# Nanobody design against pathogenesis-related protein 1: a computational notebook

Target, pathogenesis-related protein 1 from Brassicales (possibly one domain of it): MFHKVAIETLVLLLLINYLTQIDVSSAQYSQYPQSHEYPDSYLRPHNAARAAVKVKPLRWDFGIATVAQDYANHLASGPCSLEHSSGPYGENLAFGSGDMSAAQAVAMWVHEKSYYDFYSNSCHGPACGHYTQVVWRGSARLGCGKAKCNNGASIVVCNYDPAGNYIGARPY

Starting nanobody, the first reference, numbered sequentially along the chain: QVQLQESGGGLVQPGGSLRLSCAASGDVDSISMMGWYRQSPGKQRELVATIKASGKTFHVYSVKGRFTISRENAKNAWYLQMNSLKPEDTGVYYCHARLRNNLRSWGQGTQVTVSS

Predicted structure:
């Protein structure tokens, strides 16, 4: 059925260049549910949180995003757990049941602001380290990726360069 | 809080060996990953090796087979065994802790100089 028909349609001279751009087989084109998020879906909530504390916006870095996406895929193909990578970047991880959006992941991290006391530079809740990395004034570049685990959960990885969250230093 | 102190640096001839130590104090149970970084003059600090709490290690390509990161379970101490040292290994070596609460800590650094 489809190999022979697909070959015949792929040999059509008018569509050769078009095929390399689009991949017209729906089964061949959409092997997985779309988990990709555009850079702005991560950047906008990050930079809103940074603007609220007068810290310069992050810039997207596609190289860092590739690293983050590869690691998200690694976690999703294995234990589907919040294990940090060995890489040199700052790193925020999020795990959510179902299809967690980029905005939802960032909102989870920014929510830790409610536990963070700026004057004492201390945390009055379970954790503040995701929020402090989001707003870390020394970080300049951002790259993120998302993957879906076998159990249907989502993992989001964001990497930051330079890394933040050094003990004894203030995020802003 | 976690405090880190490196020791074991020094001057060594090419082909020689050194063992760096990183002693940790404070909330040591919160350390999820220990690493060694190095900084050559005029360059940015770069990763050398890591060891996770699970014992899983990673070494960058330029030191693989020559350097070994390890830890001593009983002493809250981590080591970097450096063999077959080369002049390009010269730099300040820092131990670096990643904590479970997503915080990071650096040691003060120890100088390694490989020179004839």
């Amino acid at each position: 059925m489809f190999h022979k028909v697909a070959i015949e349609t792929l040999v059509l001279l008018l569509l050769i260049n078009y095929l390399t751009q689009i991949d017209v087989s729906s089964a061949q084109y959409s092997q997985y549910p779309q988990s990709h998020e555009y850079p702005d879906s991560y950047l906008r909530p990050h930079n809103a949180a940074r603007a609220a504390v007068k810290v310069k916006p992050l810039r997207w870095d596609f190289g860092i995003a590739t690293v983050a996406q590869d690691y998200a895929n690694h976690l999703a193909s294995g234990p589907c757990s919040l294990e940090h990578s060995s890489g040199p970047y700052g790193e925020n991880l999020a795990f959510g049941s179902g299809d967690m959006s980029a905005a939802q992941a960032v909102a989870m991290w920014v929510h830790e602001k409610s536990y963070y006391d700026f004057y004492s530079n201390s945390c009055h809740g379970p954790a503040c380290g995701h929020y402090t990395q989001v707003v870390w004034r020394g970080s300049a570049r951002l790259g993120c990726g998302k993957a879906k685990c076998n159990n249907g959960a989502s993992i989001v990885v964001c990497n930051y360069d330079p890394a933040g969250n050094y003990i004894g230093a203030r995020p802003y | 809080q976690v405090q880190l102190q490196e020791s074991g640096g020094g001057l060594v001839q090419p082909g020689g060996s050194l063992r760096l130590s990183c002693a940790a104090s404070g909330d040591v149970d919160s350390i999820s990953m220990m690493g060694w970084y190095r900084q050559s003059p005029g360059k940015q600090r770069e990763l050398v090796a890591t060891i996770k709490a699970s014992g899983k290690t990673f070494h960058v390509y330029s030191v693989k087979g020559r350097f070994t990161i390890s830890r001593e379970n009983a002493k809250n101490a981590w080591y970097l065994q450096m063999n077959s040292l080369k002049p390009e290994d010269t730099g300040v070596y820092y131990c670096h802790a990643r904590l479970r609460n997503n915080l990071r800590s650096w040691g003060q650094g120890t100088q390694v100089t490989v020179s004839s």

Every structure and every outcome below is computed; nothing here has been measured.

## 1. L103F

The change L103F swaps one hydrophobic side chain for a larger, aromatic one in the middle of CDR3. The mutant ranks higher than the starting design. In the reference, Leu103 rests against the target's Asn165 and Ile167, both in a loop near the end of the chain. Phe103 keeps Asn165, gives up Ile167 and reaches the target helix at Gly129 and Thr132. A plausible reason is size: the ring offers more surface to bury. Phe103 is carried forward into the reference.

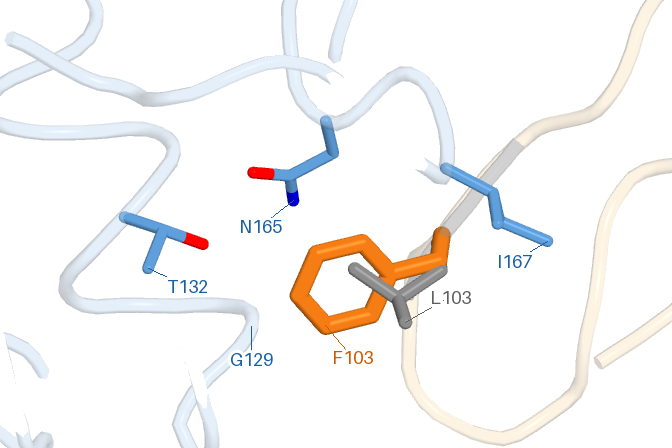
Close-up of L103F, with the old side chain in gray, the new one in orange and target residues including Gly129, Thr132, Asn165 and Ile167 in blue. Only one of the repeated predictions is pictured each time, with dashes for its possible hydrogen bonds; the text counts only contacts that most of the models share.

## 2. F103Y

F103Y keeps the aromatic ring at the same CDR3 position and adds a hydroxyl group. The mutant ranks far lower, and the reference stays as it is. Phe103 packs against the target's Gly129, Thr132 and Asn165. With Tyr103 the model settles on no reliable placement of the nanobody, so there are no new contacts to compare. The likeliest culprit is the added polar group, the only chemical difference between the two side chains, although the model does not show how it does harm.

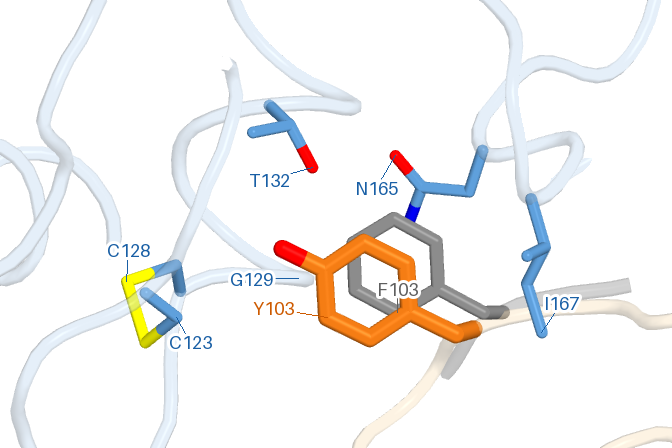
Close-up of F103Y, with target residues including Gly129, Thr132, Asn165 and Ile167.

## 3. N102H

N102H, next door in CDR3, replaces a small polar side chain with a larger aromatic one that is still polar. The modelled interface improves, and His102 joins Phe103 in the reference. The side chain of Asn102 hydrogen-bonds to the target's His84 and Asn92 and to the backbone of Glu91 and Gly129, while also touching Gly129. His102 shows none of those side-chain bonds here; it packs on Gly129 and His130 instead. The hydrogen bond from the residue's own backbone to Asn165 survives.

Elsewhere, the nanobody's Tyr37 gains contact with Pro88, Arg98 no longer packs on His84, and Phe103 now touches only Asn165. The ring's larger packing surface may outweigh the lost bonds.

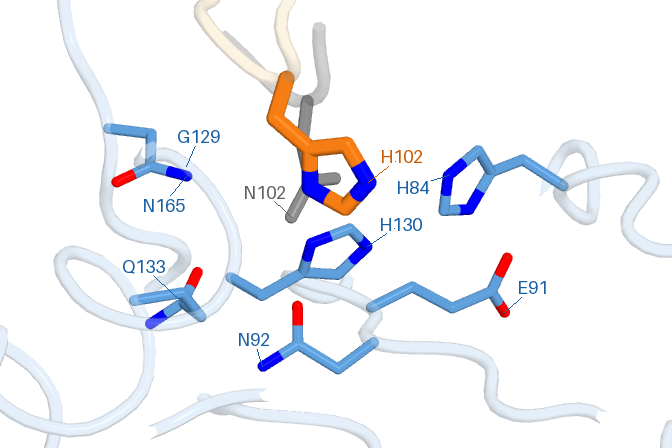
Close-up of N102H, with target residues including His84, Asn92, Gly129, His130 and Asn165.

## 4. R104K

R104K exchanges one positively charged CDR3 side chain for another. The mutant ranks far lower and is not kept. Arg104 packs on the target's Ala163 and Tyr166, and its backbone pairs with the backbone of Asn165 and Ile167. Lys104 holds no lasting contact with the target.

The damage spreads: Thr50 loses its hydrogen bond to Ser86, Lys52 its bond to the backbone of His84, and Arg98 its bond to the backbone of Gly87. Since the charge is unchanged, charge alone evidently does not satisfy this site; the broader, flatter head group of arginine probably matters too.

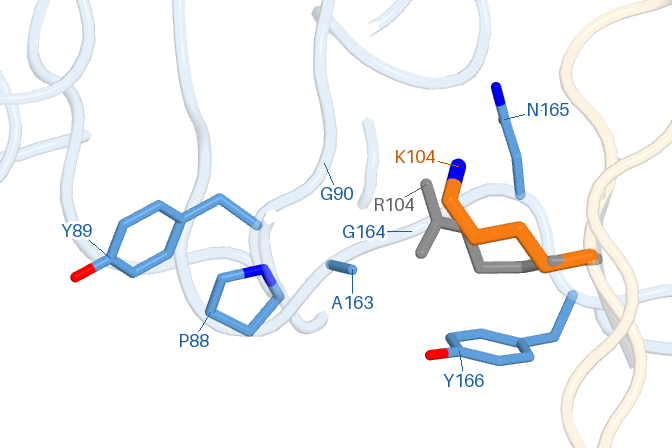
Close-up of R104K, with target residues including Tyr89, Ala163, Asn165 and Tyr166.

## 5. H102I

H102I puts a branched, purely hydrophobic side chain where the reference has histidine. The mutant ranks lower, so His102 remains. The local contacts hardly differ: Ile102, like His102, packs on the target's Gly129 and His130 and keeps the backbone hydrogen bond to Asn165. There are even gains nearby, with Asn101 touching His84 and Phe103 touching Gly129 and Ile167. These contacts do not explain the drop. Loss of the polar, aromatic character of histidine is one possible reason, but only a tentative one.

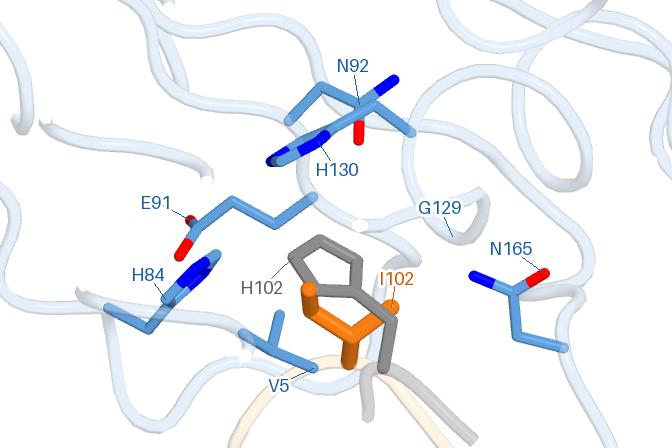
Close-up of H102I, with target residues including His84, Asn92, Gly129, His130 and Asn165.

## 6. F103V

F103V trims the large aromatic side chain of CDR3 to a small hydrophobic one. The mutant ranks far lower, and the reference is unchanged. Phe103 packs on the target's Asn165 in the current reference. Once valine replaces it, the model no longer commits to a binding arrangement, and no contact can be assigned. Valine is hydrophobic, so greasiness by itself seems insufficient; the side chain is probably too small to fill the space.

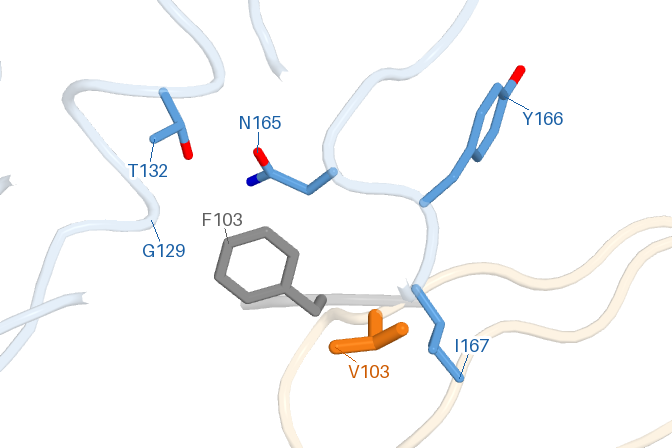
Close-up of F103V, with target residues including Gly129, Thr132, Asn165 and Ile167.

## 7. F103S

F103S goes smaller still at the same position, and polar. The modelled interface deteriorates, and Phe103 stays. The packing on the target's Asn165 disappears, Ser103 makes no stable contact of its own, and the nanobody is modelled in a different placement on the target. Serine offers neither the bulk nor the hydrophobic surface of phenylalanine, which fits the loss. Because the whole placement shifts, the result cannot be read as the removal of a single contact.

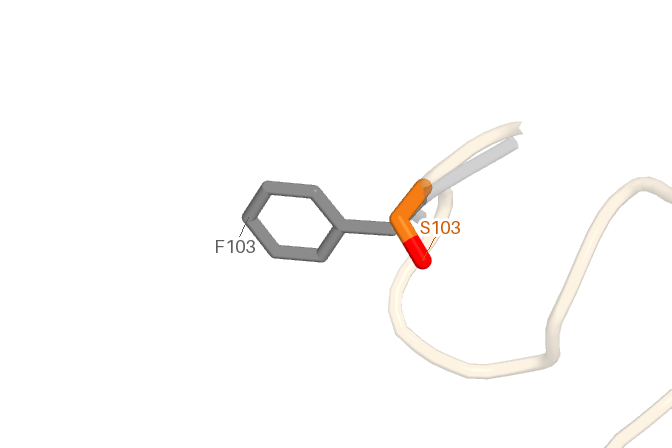
Close-up of F103S, with the old binder laid onto the new pose and no target residue close enough to be drawn.

## 8. K52T

K52T moves to CDR2 and replaces a long, positively charged side chain with a short, neutral one. The mutant ranks far lower and is dropped. Lys52 forms a salt bridge with the target's Glu83, packs along it, and hydrogen-bonds through its side chain to the backbone of His84. With Thr52, no dependable binding arrangement is predicted. Threonine has no charge to pair with the acidic Glu83, and that is the simplest explanation.

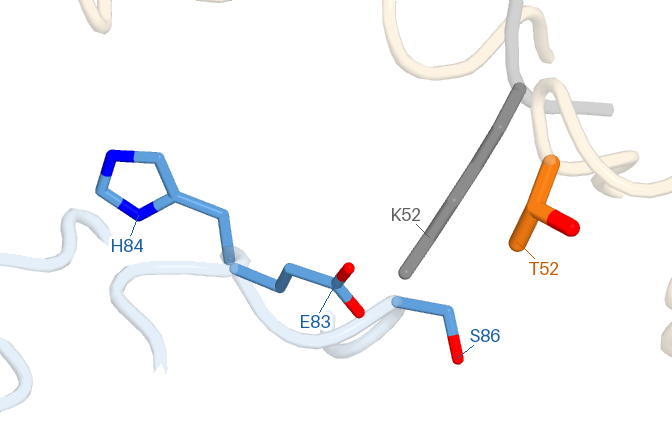
Close-up of K52T, with the target residues Glu83, His84 and Ser86.

## 9. R104L

R104L returns to the CDR3 arginine and removes its charge while keeping a fairly bulky side chain. The mutant ranks far lower, leaving Arg104 in the reference. The packing on the target's Ala163 and Tyr166 and the backbone pairing with Asn165 and Ile167 all vanish. Leu104 has no steady partner, and the nanobody sits differently on the target. A hydrophobic side chain apparently cannot stand in for arginine's large, charged head group.

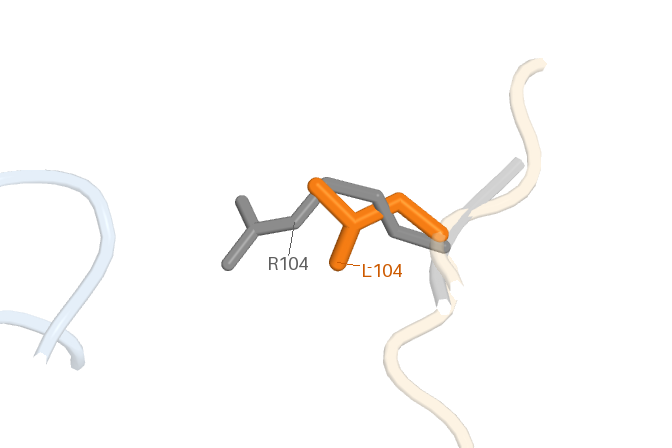
Close-up of R104L, with the old binder laid onto the new pose and no target residue close enough to be drawn.

## 10. F103H

F103H retains an aromatic ring in CDR3 but makes it smaller and polar. The mutant ranks lower, and the change is not carried forward. Phe103's contact with the target's Asn165 is lost, His103 finds no stable replacement, and the predicted placement moves. A ring alone does not seem to be enough here; polarity is a likely drawback, as it may be for the other polar side chains tried at this position.

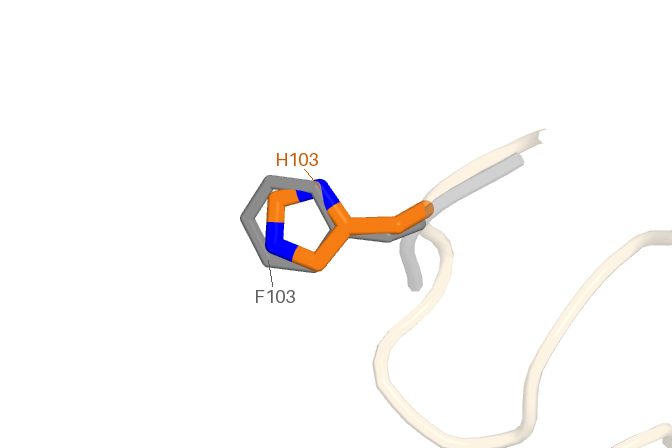
Close-up of F103H, with the old binder laid onto the new pose and no target residue close enough to be drawn.

## 11. H102Y + F103N

H102Y + F103N alters two neighbours in CDR3 at once: a larger aromatic side chain at 102 and a small polar one at 103. The double mutant ranks far lower, and neither change is kept. His102 gives up its packing on the target's Gly129 and His130 and its backbone hydrogen bond to Asn165; Tyr102 rests on Tyr166 instead. Asn103 makes no lasting contact, where Phe103 had touched Asn165. The placement differs as well. Asn103 lacks the hydrophobic bulk of phenylalanine, but the pair was not separated, so the blame cannot be assigned.

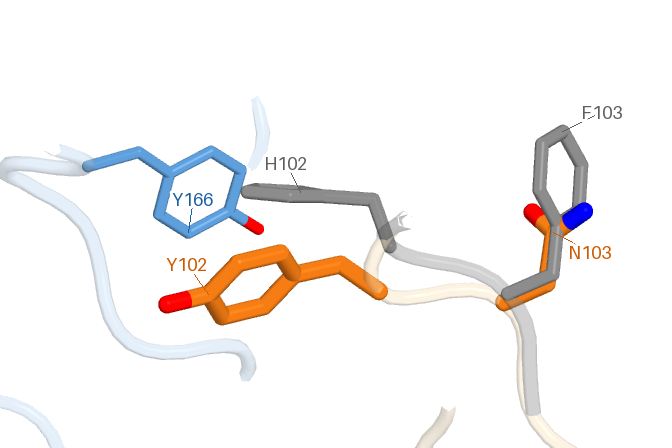
Close-up of H102Y + F103N, with the old binder laid onto the new pose and the target residue Tyr166.

## 12. M33Q + S105L

M33Q + S105L combines a hydrophobic-to-polar change in CDR1 with a polar-to-hydrophobic change at the end of CDR3. The double mutant ranks higher, and both changes enter the reference, alongside His102 and Phe103. Met33 packs on the target's Ser86; the side chain of Gln33 instead hydrogen-bonds to the backbone of Ser85. Ser105 lies only at the fringe of Tyr166 and Ile167, whereas Leu105 packs firmly on Ile167.

Around them, Leu47 gains contact with Pro88 and Phe103 regains Gly129, while Leu99 loses Ile167. Each change matches the chemistry it meets, polar to polar and hydrophobic to hydrophobic, but the improvement belongs to the pair.

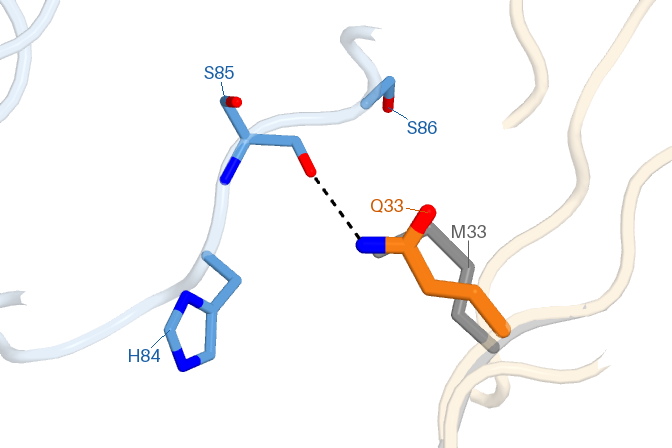
Close-up of M33Q, with the target residues His84, Ser85 and Ser86.

## 13. R104E

R104E reverses the charge at the CDR3 arginine. The mutant ranks far lower, and Arg104 stays. In the current reference, the arginine side chain hydrogen-bonds to the backbone of the target's Tyr89 and packs on Ala163 and Tyr166, while its backbone pairs with Asn165 and Ile167. In the mutant these contacts are gone, the placement is different, and Glu104 lies near Asp161. Two negative charges close together repel, which probably adds to the cost of losing arginine.

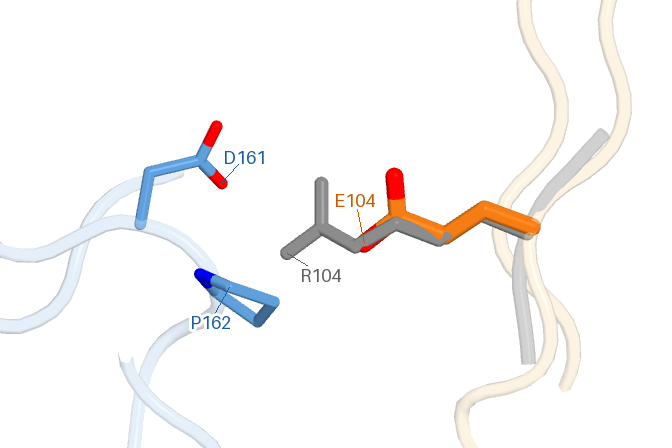
Close-up of R104E, with the old binder laid onto the new pose and the target residues Asp161 and Pro162.

## 14. L99I

L99I is a subtle change in CDR3, from one hydrophobic side chain to another of equal size but different branching. The mutant ranks lower, and Leu99 is retained. Locally things look better: Leu99 makes only marginal contact with the target's Ile167, while Ile99 packs on it, and Asn101 gains His84. The losses lie elsewhere. Gln33 drops its hydrogen bond to the backbone of Ser85, and the His102 side chain drops its bonds to Asn92 and to the backbone of Glu91. Those lost polar contacts may outweigh the local gain.

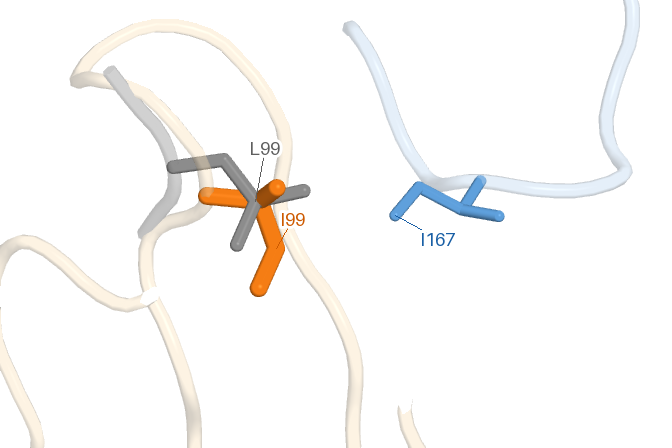
Close-up of L99I, with the target residue Ile167.

## 15. Q33N + H96W

Q33N + H96W shortens the polar side chain in CDR1 and places a large aromatic one at the start of CDR3. The double mutant ranks far lower, and both changes are discarded. Gln33 hydrogen-bonds to the backbone of the target's Ser85, and His96 lies at the margin of Tyr166. No trustworthy arrangement emerges for the mutant, so neither new side chain can be given a contact. Asparagine may be too short and tryptophan too bulky, but the two effects cannot be told apart.

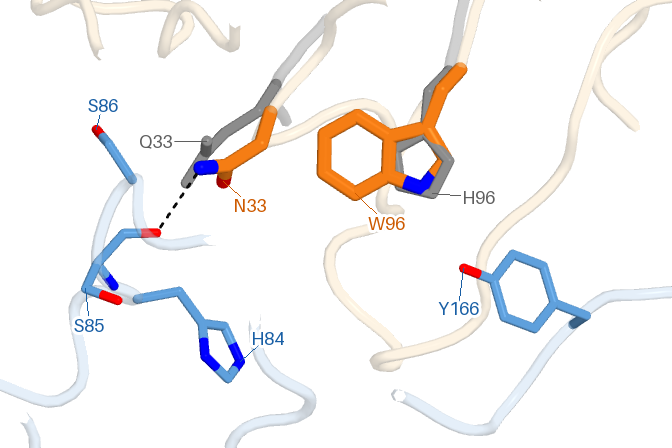
Close-up of Q33N + H96W, with target residues including Ser85, Ser86 and Tyr166.

## 16. R98H

R98H replaces a long, charged side chain near the start of CDR3 with a shorter one. The modelled interface deteriorates, and Arg98 remains. Its side chain hydrogen-bonds to the backbone of the target's Ser85 and Gly87; His98 makes no steady contact. Gln33 also loses its bond to the backbone of Ser85.

Some contacts appear in exchange: Leu99 packs on Ile167, His102 bonds to His84, and Arg104 bonds to the backbone of Gly164. They do not make up the difference. Histidine is probably too short to reach what arginine reaches.

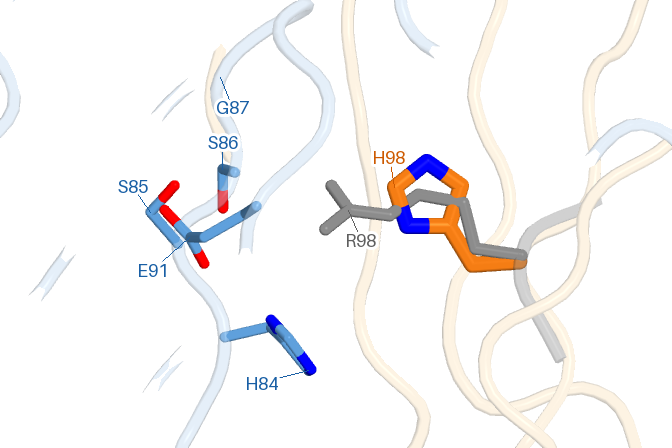
Close-up of R98H, with target residues including Ser85, Ser86, Gly87 and Glu91.

## 17. K52H

K52H tests the CDR2 lysine position with a shorter, ring-bearing side chain. The mutant ranks far lower, so Lys52 is kept. The salt bridge to the target's Glu83 and the side-chain hydrogen bond to the backbone of His84 both go, and His52 makes no stable contact instead. His102 also stops packing on Gly129. Histidine is shorter and usually carries much less positive charge than lysine, which makes it a poor match for Glu83.

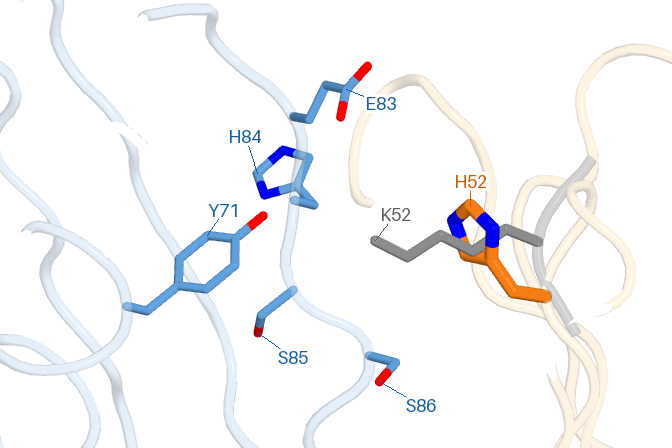
Close-up of K52H, with target residues including Glu83, His84 and Ser85.

## The best design

The reference standing after these trials is the overall best. It carries M33Q, N102H, L103F and S105L, and it ranks far higher than the starting nanobody, with a confidently predicted interface.

Best nanobody: QVQLQESGGGLVQPGGSLRLSCAASGDVDSISQMGWYRQSPGKQRELVATIKASGKTFHVYSVKGRFTISRENAKNAWYLQMNSLKPEDTGVYYCHARLRNHFRLWGQGTQVTVSS

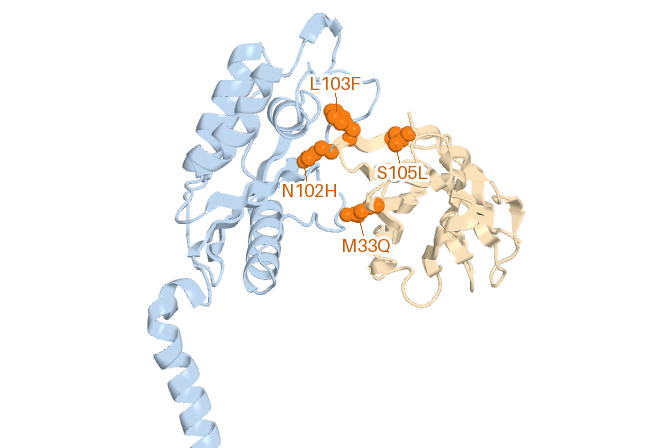
The whole final complex, with the target in pale blue, the binder in pale orange and the side chains that differ from the start as orange spheres.

## What this target wants from a binder

The predictions favor a nanobody that grips the target's 83–92 stretch on one side and its 163–167 loop on the other, with the centre of CDR3 meeting the helix at Gly129 and His130.

Position 52 calls for a long, positively charged side chain facing Glu83; threonine and histidine both rank far lower. Position 104 calls for arginine specifically. Lysine, leucine and glutamate all fail there by a wide margin, so neither positive charge nor bulk alone is enough. Arginine is also favored at 98, where its side chain reaches the backbone of Ser85 and Gly87, though only histidine is tried against it.

Position 103 wants a large, purely hydrophobic side chain. Phenylalanine ranks above leucine, while valine, serine, histidine and tyrosine all fall below phenylalanine; asparagine appears only in a failed pair. At 102, histidine is favored over asparagine and isoleucine, for reasons the contacts only partly show. Leucine is preferred to isoleucine at 99, despite isoleucine's better local packing.

Glutamine at 33 and leucine at 105 are favored together, with their separate shares unknown. The things to avoid are a negative charge at 104, polar groups or lost bulk at 103, and the loss of lysine at 52.